# Tuning a minibinder against a Clostridium kluyveri phage-related protein

The target is a phage-related protein from Clostridium kluyveri.

Target sequence: MENKNSKRFTYALKLCLFDLYQDKEGIPEATKMNNAKLNNTQVVILVKVELKKVIREYDNRTVKKTLTIPSWLNTEAEKAHLNFSHVLQEGLKRQLNISE

Starting binder sequence: SDEALEEMKRTLREILESQKGKPVAVPPEIAERLQKRIESYPESSDGSRAYILVMDEETFKKLLSQ

Computed backbone of the complex, before any changes:
């Protein structure tokens, strides 16, 4: 009943929330309710979103960092053909307890 | 299509911005059902949020037709 249309609606909402996150205006707080009348022409839609997953899924932005390391370590890392960005990312994820 | 998706996003953004910072008016006969549905998922610190969107029926039909 709500298969294709609700999936598209949810997808659009996730992208909209991500745009708000990028705009720094902030993702809206969860909606609070109060009791009141709606007129007959209004509809109410409940949507639940996992915001951390949305941000991780759609945030493809990268940043540059200028860092220094000891010369001997640089030499060894280059000999081993290490990907510096990958190694740094894995180290940061470990320190932040992000296991994905 | 991409144009339809962008239009949906624009409409949803307008709705969210119009509701920002205010409780959404919900009839009491459906508020209990909505509250039970919200509570049926475990609340967690991992960033789950529930959004209640109120819109007129014409807007809803337009969103679904895209």
């Amino acid at each position: 009943m709500e298969n294709k249309n609700s999936k598209r609606f949810t997808y659009a909402l996730k992208l909209c929330l991500f745009d708000l996150y990028q705009d720094k205006e902030g993702i809206p707080e969860a909606t609070k309710m109060n009791n009141a009348k709606l007129n007959n022409t209004q509809v109410v839609i409940l949507v639940k979103v996992e915001l951390k997953k949305v941000i991780r899924e759609y945030d493809n932005r990268t940043v540059k960092k200028t860092l220094t390391i000891p010369s001997w370590l640089n030499t060894e890392a280059e000999k081993a053909h290490l990907n510096f960005s990958h190694v740094l990312q894995e180290g940061l994820k470990r320190q932040l307890n992000i296991s994905e | 299509s991409d144009e339809a998706l962008e239009e949906m996003k624009r409409t949803l953004r307008e709705i969210l911005e119009s509701q920002k910072g205010k409780p959404v008016a919900v009839p009491p006969e459906i508020a209990e059902r909505l509250q039970k549905r919200i509570e049926s998922y475990p609340e967690s610190s991992d960033g789950s949020r529930a959004y209640i969107l109120v819109m007129d029926e014409e807007t809803f039909k337009k969103l679904l037709s895209q």

All the structures here are predicted, and every statement about binding is inferred from them rather than measured.

## Candidate 1

What G to W at position 47 produces is essentially unaltered predicted binding. This binder loop residue makes a backbone hydrogen bond with target L51. Tryptophan keeps that bond and adds contact with target L51, K52 and I55, but the extra surface brings no clear benefit. The starting sequence remains the working design.

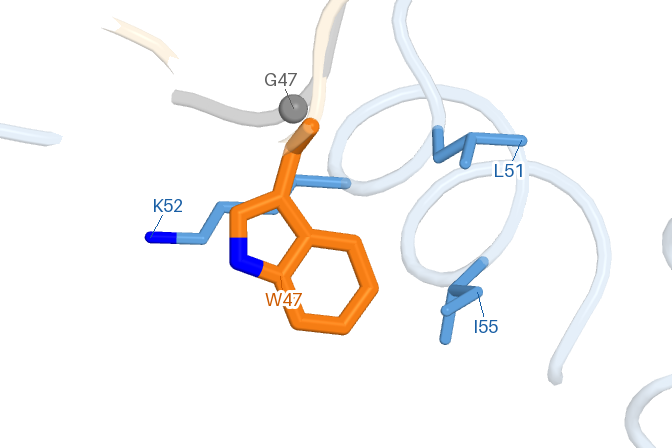
G to W at position 47, with the old side chain in gray, the new one in orange and target L51, K52 and I55 in blue. Each close-up shows one of several predicted models, with close polar atoms joined by dashes; the discussion ignores those that don't recur across predictions.

## Candidate 2

For the variant with L to E at position 12, M to I at 55, D to E at 56 and Q to S at 66, we'd expect weaker binding than the working design's. Binder L12, in the first helix, nestles against target F9, A12 and L13, whereas glutamate finds no stable partner. The binder shifts, and its L5 and M8 lose contacts too.

Binder I55 keeps the old strand contacts, E56 hydrogen-bonds to target T41 and Q42, and S66 bonds to target N5 instead of R8. A charge facing a hydrophobic patch is the likeliest problem, though it isn't tested alone. None of the four is kept.

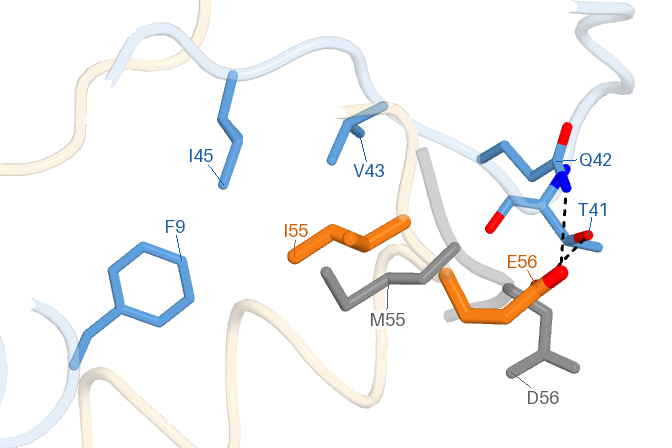
M to I at position 55 and D to E at position 56, with target F9, T41, Q42, V43 and I45.

## Candidate 3

With I to L at position 38, predicted recognition of the target is intact. Either isomer rests against target L46 from the binder's second helix, so the branching seems to matter little. The working design keeps I38.

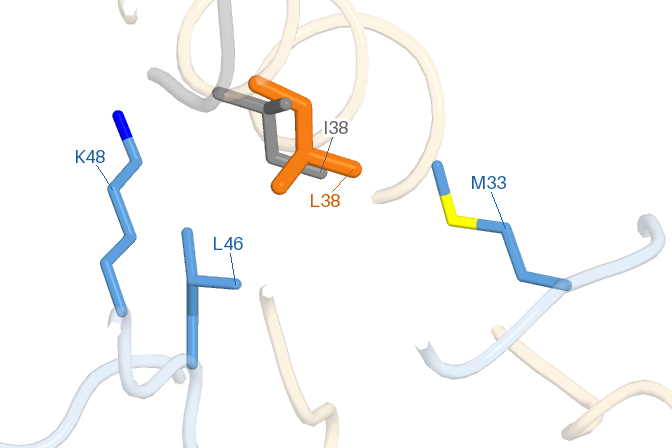
I to L at position 38, with target M33, L46 and K48.

## Candidate 4

The variant with Q to L at position 66 is predicted to bind about as tightly as the working design. The binder's last residue hydrogen-bonds to target R8 through its backbone, which leucine does just as well. The substitution is not carried forward.

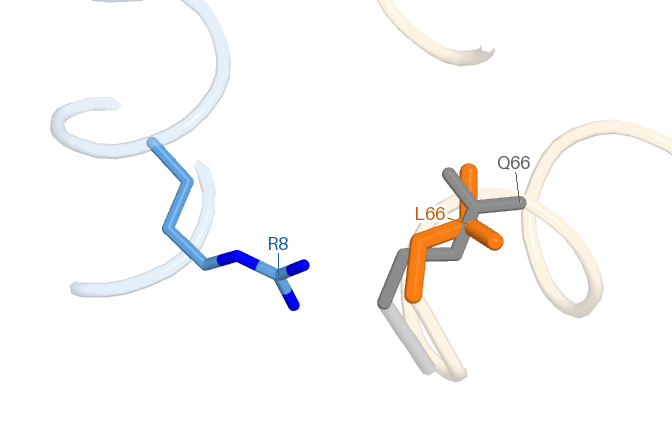
Q to L at position 66, with target R8.

## Candidate 5

It would seem that G to A at position 47 leaves predicted affinity where it was. Alanine preserves the loop's backbone bond to target L51 and adds contact with target L51 and K52. Glycine, alanine and tryptophan all fare alike, suggesting that side-chain size is unimportant here. Binder G47 stays.

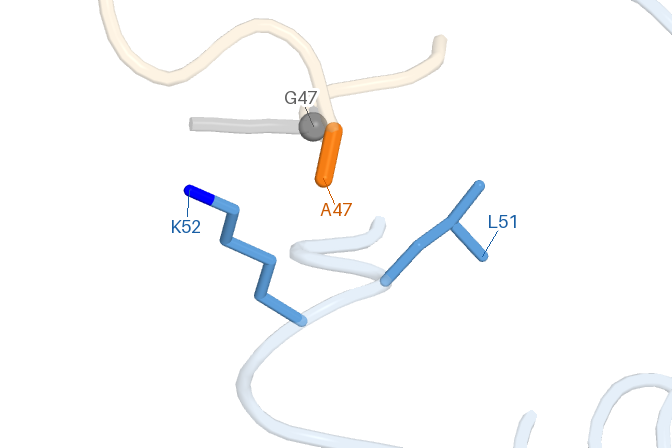
G to A at position 47, with target L51 and K52.

## Candidate 6

I to M at position 52 produces no real change in predicted binding. From the binder's second strand, isoleucine touches target T31 and M33 and hydrogen-bonds to T31 through its backbone. The longer methionine does all this and also reaches target V44 and L46, with no evident payoff. The working design retains I52.

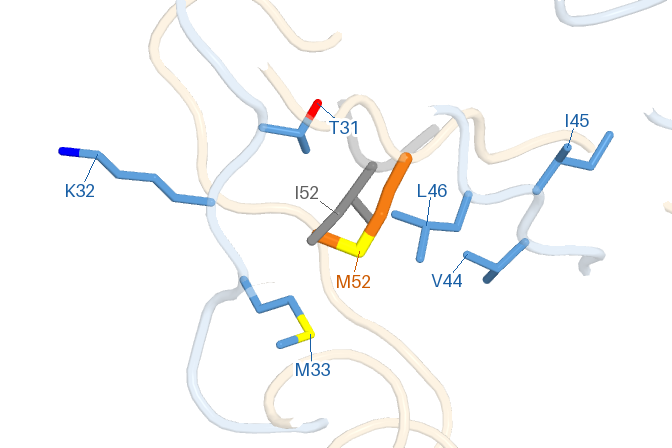
I to M at position 52, with target T31, M33, V44 and L46.

## Candidate 7

For E to D at position 57, we'd expect binding on par with the working design's. At the start of the binder's third helix, the shorter aspartate gives up contact with target V43 but holds the backbone bond to target T41. The lost contact looks dispensable, but the substitution is not adopted.

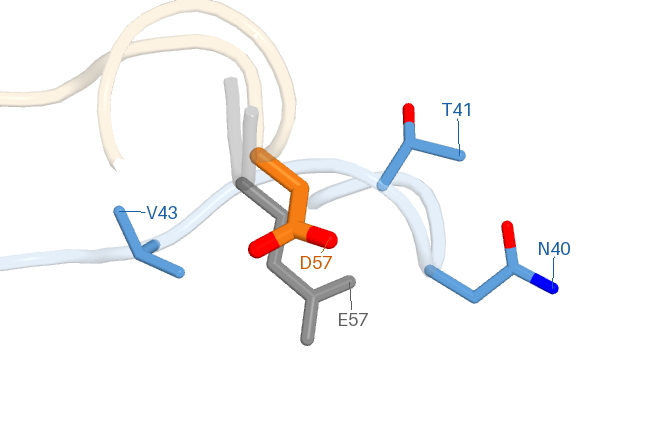
E to D at position 57, with target N40, T41 and V43.

## Candidate 8

In the variant with A to G at position 31, modelled recognition of the target is preserved. Binder A31, in the second helix, only grazes target M33 and N35, and glycine still grazes M33. There is little contact to lose, and the working design is unchanged.

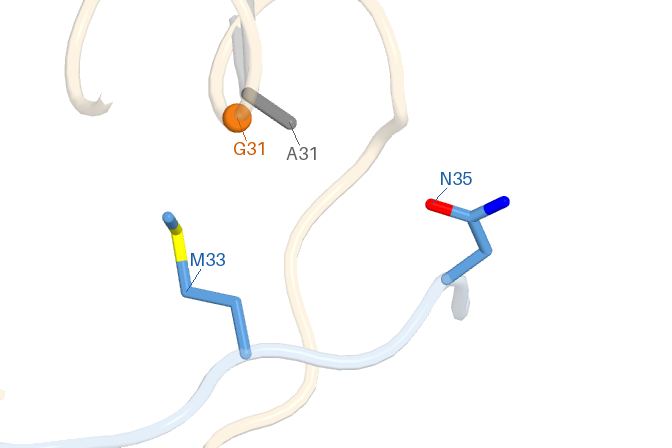
A to G at position 31, with target M33 and N35.

## Candidate 9

Combining L to F at position 5, R to M at 13, D to E at 46 and E to S at 57 gives a variant predicted to bind about as tightly as the working design. In the binder's first helix, F5 adds target R8 to its neighbours Y11, A12 and L15. Binder M13 still lies against target C16 and L20 but forfeits salt bridges to D23 and E25.

In the binder's loop, E46 gains a salt bridge with target R56 and backbone bonds with L51 and K52, while binder S57 remains bonded to target T41. Gains and losses may cancel, or each may be small. The set is left behind.

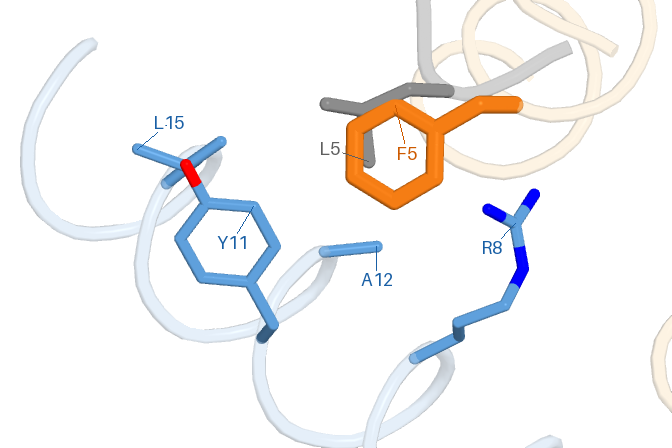
L to F at position 5, with target R8, Y11, A12 and L15.

## Candidate 10

F to I at position 60 appears to leave computed affinity where it was. The ring on the binder's third helix covers target V43 and I45, while isoleucine reaches only V43. A smaller hydrophobic residue seems adequate, but the working design keeps F60.

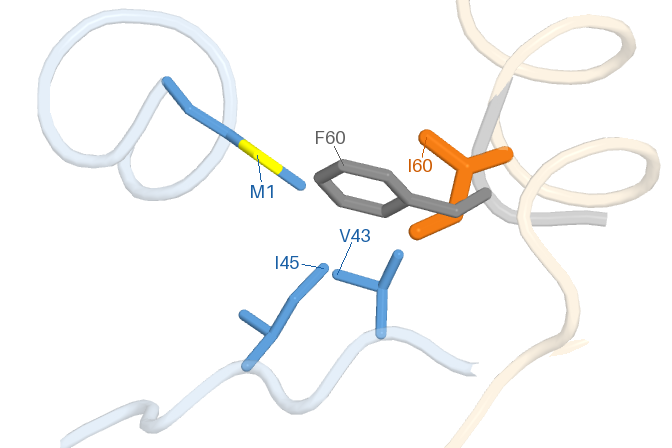
F to I at position 60, with target M1, V43 and I45.

## Candidate 11

What V to F at position 26 produces is weaker predicted binding. Valine, in the binder's first strand, touches target M33 and pairs its backbone with N34. Phenylalanine keeps both, reaches target L38 and V44, and adds a backbone bond to A36. These contacts don't explain the decline, a reminder that touching more of the target need not help. Binder V26 stays.

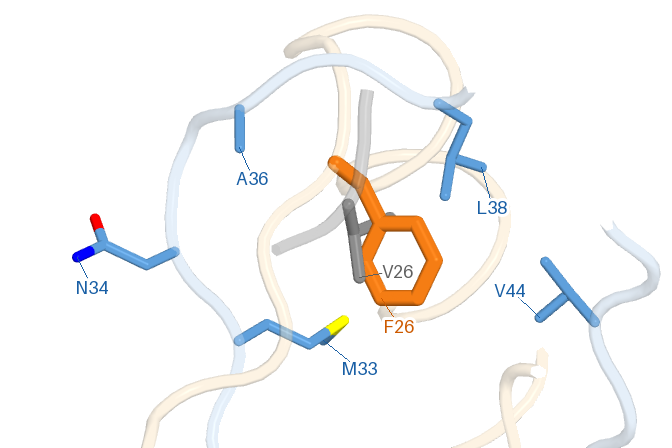
V to F at position 26, with target M33, N34, A36, L38 and V44.

## Candidate 12

For D to E at position 56, we'd expect stronger binding than the working design's. At the end of the binder's second strand, aspartate only skims target T41 and Q42. Glutamate has the same charge and one more methylene, which plausibly supplies the reach for its new hydrogen bond to target T41. Binder R13 loses its salt bridge with target E25 along the way.

E56 enters the working design. It also appears in candidate 2, where the accompanying substitutions presumably mask its benefit.

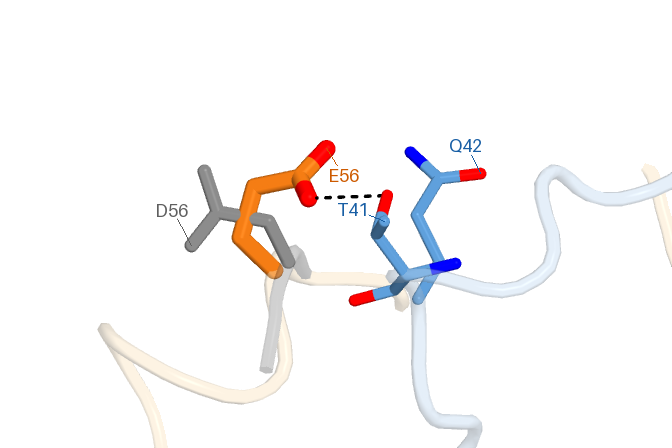
D to E at position 56, with target T41 and Q42.

## Candidate 13

With E to L at position 17, V to A at 54, E to K at 57 and L to M at 64, predicted recognition of the target is better. In the binder's first helix, L17 removes a negative charge from beside target E25. Binder A54, in the second strand, gives up contact with target Q42.

In the binder's third helix, K57 keeps the backbone bond to target T41, adds a hydrogen bond to the N40 backbone and lies along T41, Q42 and V43. Binder M64 extends from target N5 to S6 and F9, and its backbone bonds to N5. Less repulsion and broader packing could both help, but this candidate can't separate them. All four join the working design.

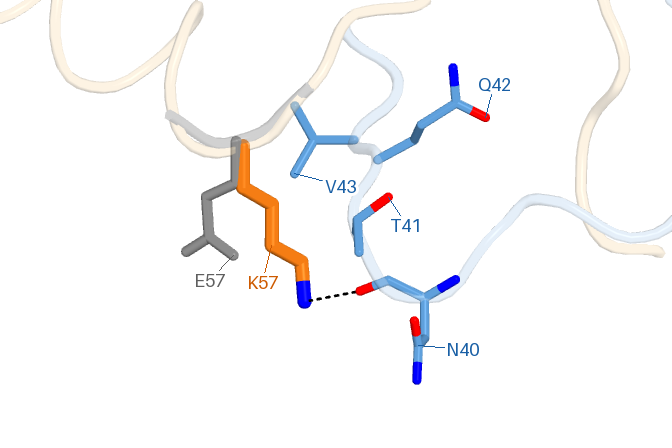
E to K at position 57, with target N40, T41, Q42 and V43.

## Candidate 14

The variant carrying V to Y at position 24, Y to V at 51, L to W at 63 and M to V at 64 is predicted to bind far less tightly than the working design. The binder's first strand loses backbone bonds: Y24 no longer pairs with target K32 and N34, nor binder V26 with target N34.

On the binder's second strand, V51 keeps its backbone bond to target V47 but loses tyrosine's packing against target L17 and P28 and its hydrogen bond to the P28 backbone. Binder W63 still meets target F9, which binder V64 hardly reaches. Any of these losses could contribute, and the set is dropped.

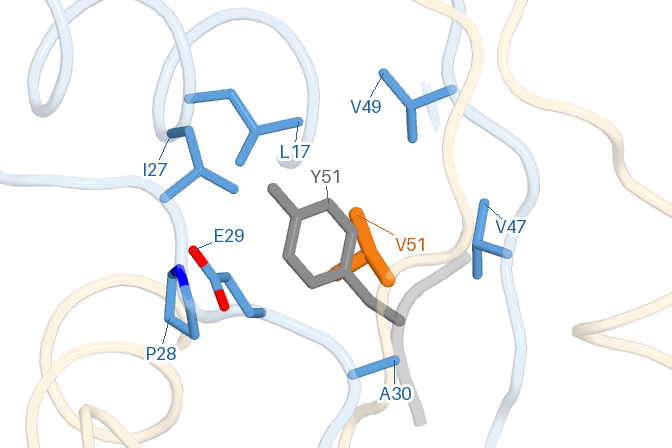
Y to V at position 51, with target L17, P28, V47 and V49.

## Candidate 15

It would seem that M to G at position 64 leaves predicted affinity lower. Methionine covers target N5, S6 and F9, while glycine merely brushes N5 and R8 and loses the backbone bond to N5. This single substitution suggests that the side chain earns its place, through packing or because glycine loosens the binder's helix. The working design keeps M64.

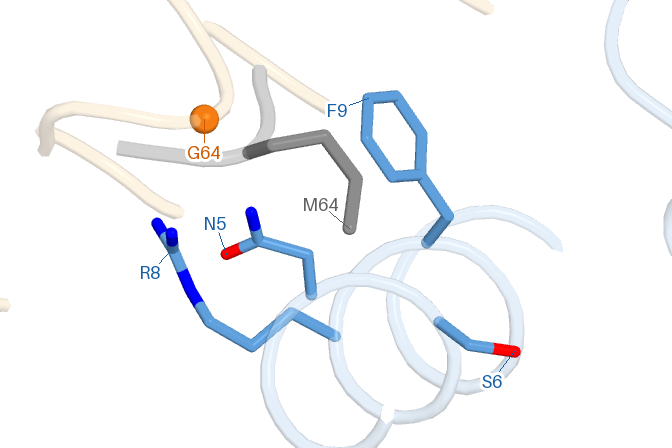
M to G at position 64, with target N5, S6, R8 and F9.

## Candidate 16

Together, R to L at position 13, L to W at 16, A to I at 31 and A to T at 50 produce much weaker predicted binding. Binder L13 touches target C16 and L20 but cannot keep the salt bridge to D23. Two light contacts become closer ones: binder W16 against target L13, L17, L20 and P28, and binder I31 against target M33 and N35.

In the binder's second strand, T50 touches target L46 but loses the backbone bond with T31. Disturbed pairing or crowding may be responsible. The salt bridge alone is a less convincing explanation, since candidate 9 manages without it. Nothing is carried forward.

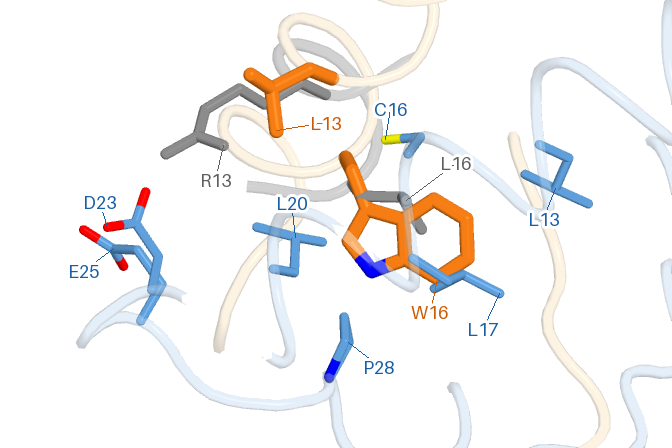
L to W at position 16 and R to L at position 13, with target L13, C16, L17, L20, D23 and P28.

## Candidate 17

For L to R at position 17, Q to Y at 19, P to S at 28 and Y to K at 51, we'd expect far weaker binding than the working design's. Binder R17 and R13 both gain salt bridges to target E25. Binder positions 19 and 28, in the first and second helices, have little target contact before or after.

Binder K51 stays paired with target V47 but loses tyrosine's hold on target L17, P28 and V49, and binder G47 loses its bond to target L51. As in candidate 14, a large drop accompanies the removal of Y51, making it a suspect without isolating it. The working design stands.

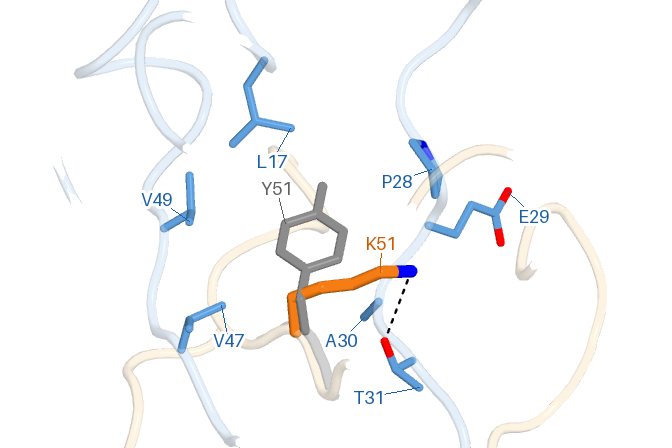
Y to K at position 51, with target L17, P28, V47 and V49.

## Candidate 18

With K to E at position 57, computed recognition of the target is intact. The restored glutamate keeps the backbone bond to target T41 and contact with V43, shedding lysine's other interactions. Since reversing the charge matters so little, the gain in candidate 13 probably comes from among its other substitutions. Binder K57 remains.

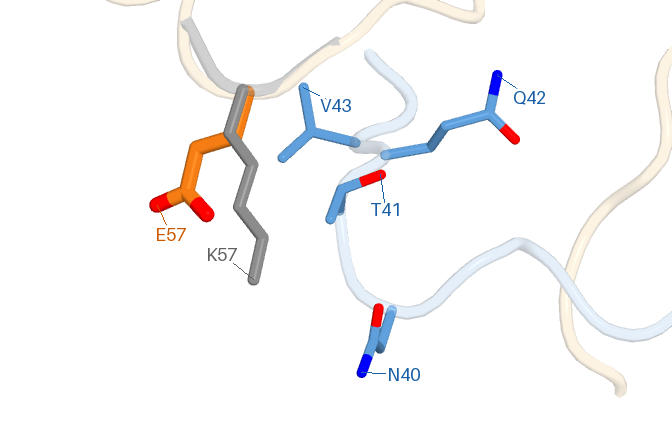
K to E at position 57, with target N40, T41, Q42 and V43.

## Candidate 19

The variant with L to Y at position 34 is predicted to bind more tightly than the working design. Leucine, in the binder's second helix, sits against target M33 and L46. Tyrosine keeps both, adds target I45 and hydrogen-bonds to the backbone of V44. A ring tipped with a hydroxyl seems well suited to a hydrophobic patch bordered by polar backbone. The substitution is kept.

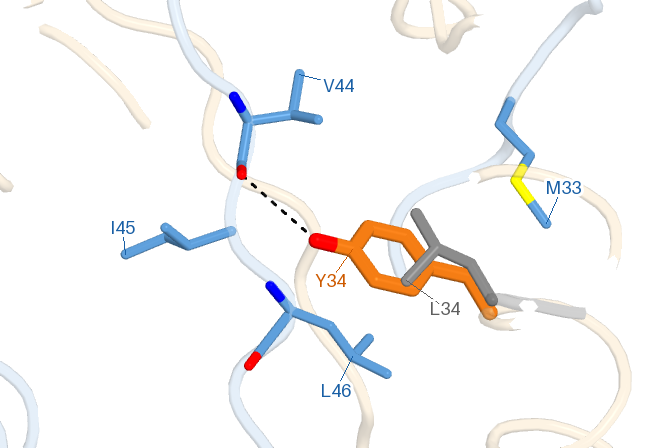
L to Y at position 34, with target M33, V44, I45 and L46.

## The final design and what the target wants

Candidate 19 is the best design overall, with far better predicted binding than the start. It carries E to L at position 17, L to Y at 34, V to A at 54, D to E at 56, E to K at 57 and L to M at 64.

Final binder sequence: SDEALEEMKRTLREILLSQKGKPVAVPPEIAERYQKRIESYPESSDGSRAYILAMEKETFKKLMSQ

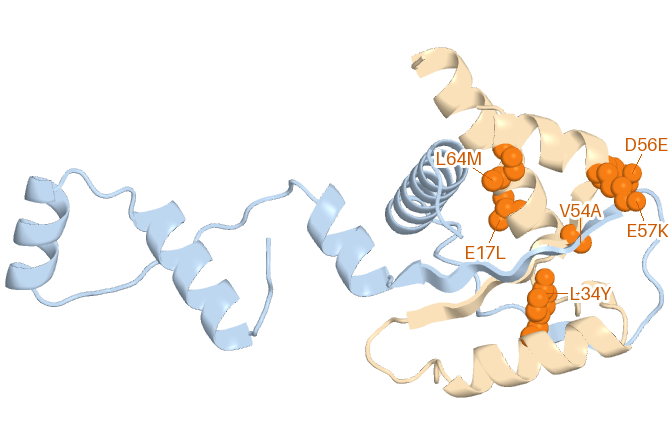
The whole final complex, with the target in pale blue, the binder in pale orange and side chains that differ from the start as orange spheres.

The predictions favor a binder that keeps its backbone paired with the target. Binder V24 and V26 pair with target K32, N34 and A36, binder A50 with target T31, and binder positions 49, 51, 53 and 55 with target V49, V47, I45 and V43. Small side chains look safest at 24, 26 and 50, although only 26 is tested alone.

Around those strands, the predictions favor hydrophobic residues at binder 12 and 64, facing the target helix around F9, and tyrosines at 34 and 51, each combining packing with a hydrogen bond to target backbone. They also favor glutamate at 56 to reach target T41, and possibly an uncharged residue at 17 beside target E25. Of these, single substitutions support 34, 56 and 64, while the rest are inferred from combinations. Binder positions 38, 47, 52, 57, 60 and 66 tolerate the single substitutions tried.

The predictions argue against a charge at binder 12, phenylalanine at 26, glycine at 64 and giving up Y51. They also discourage adding bulk simply to gain contacts, especially when backbone hydrogen bonds are lost in exchange.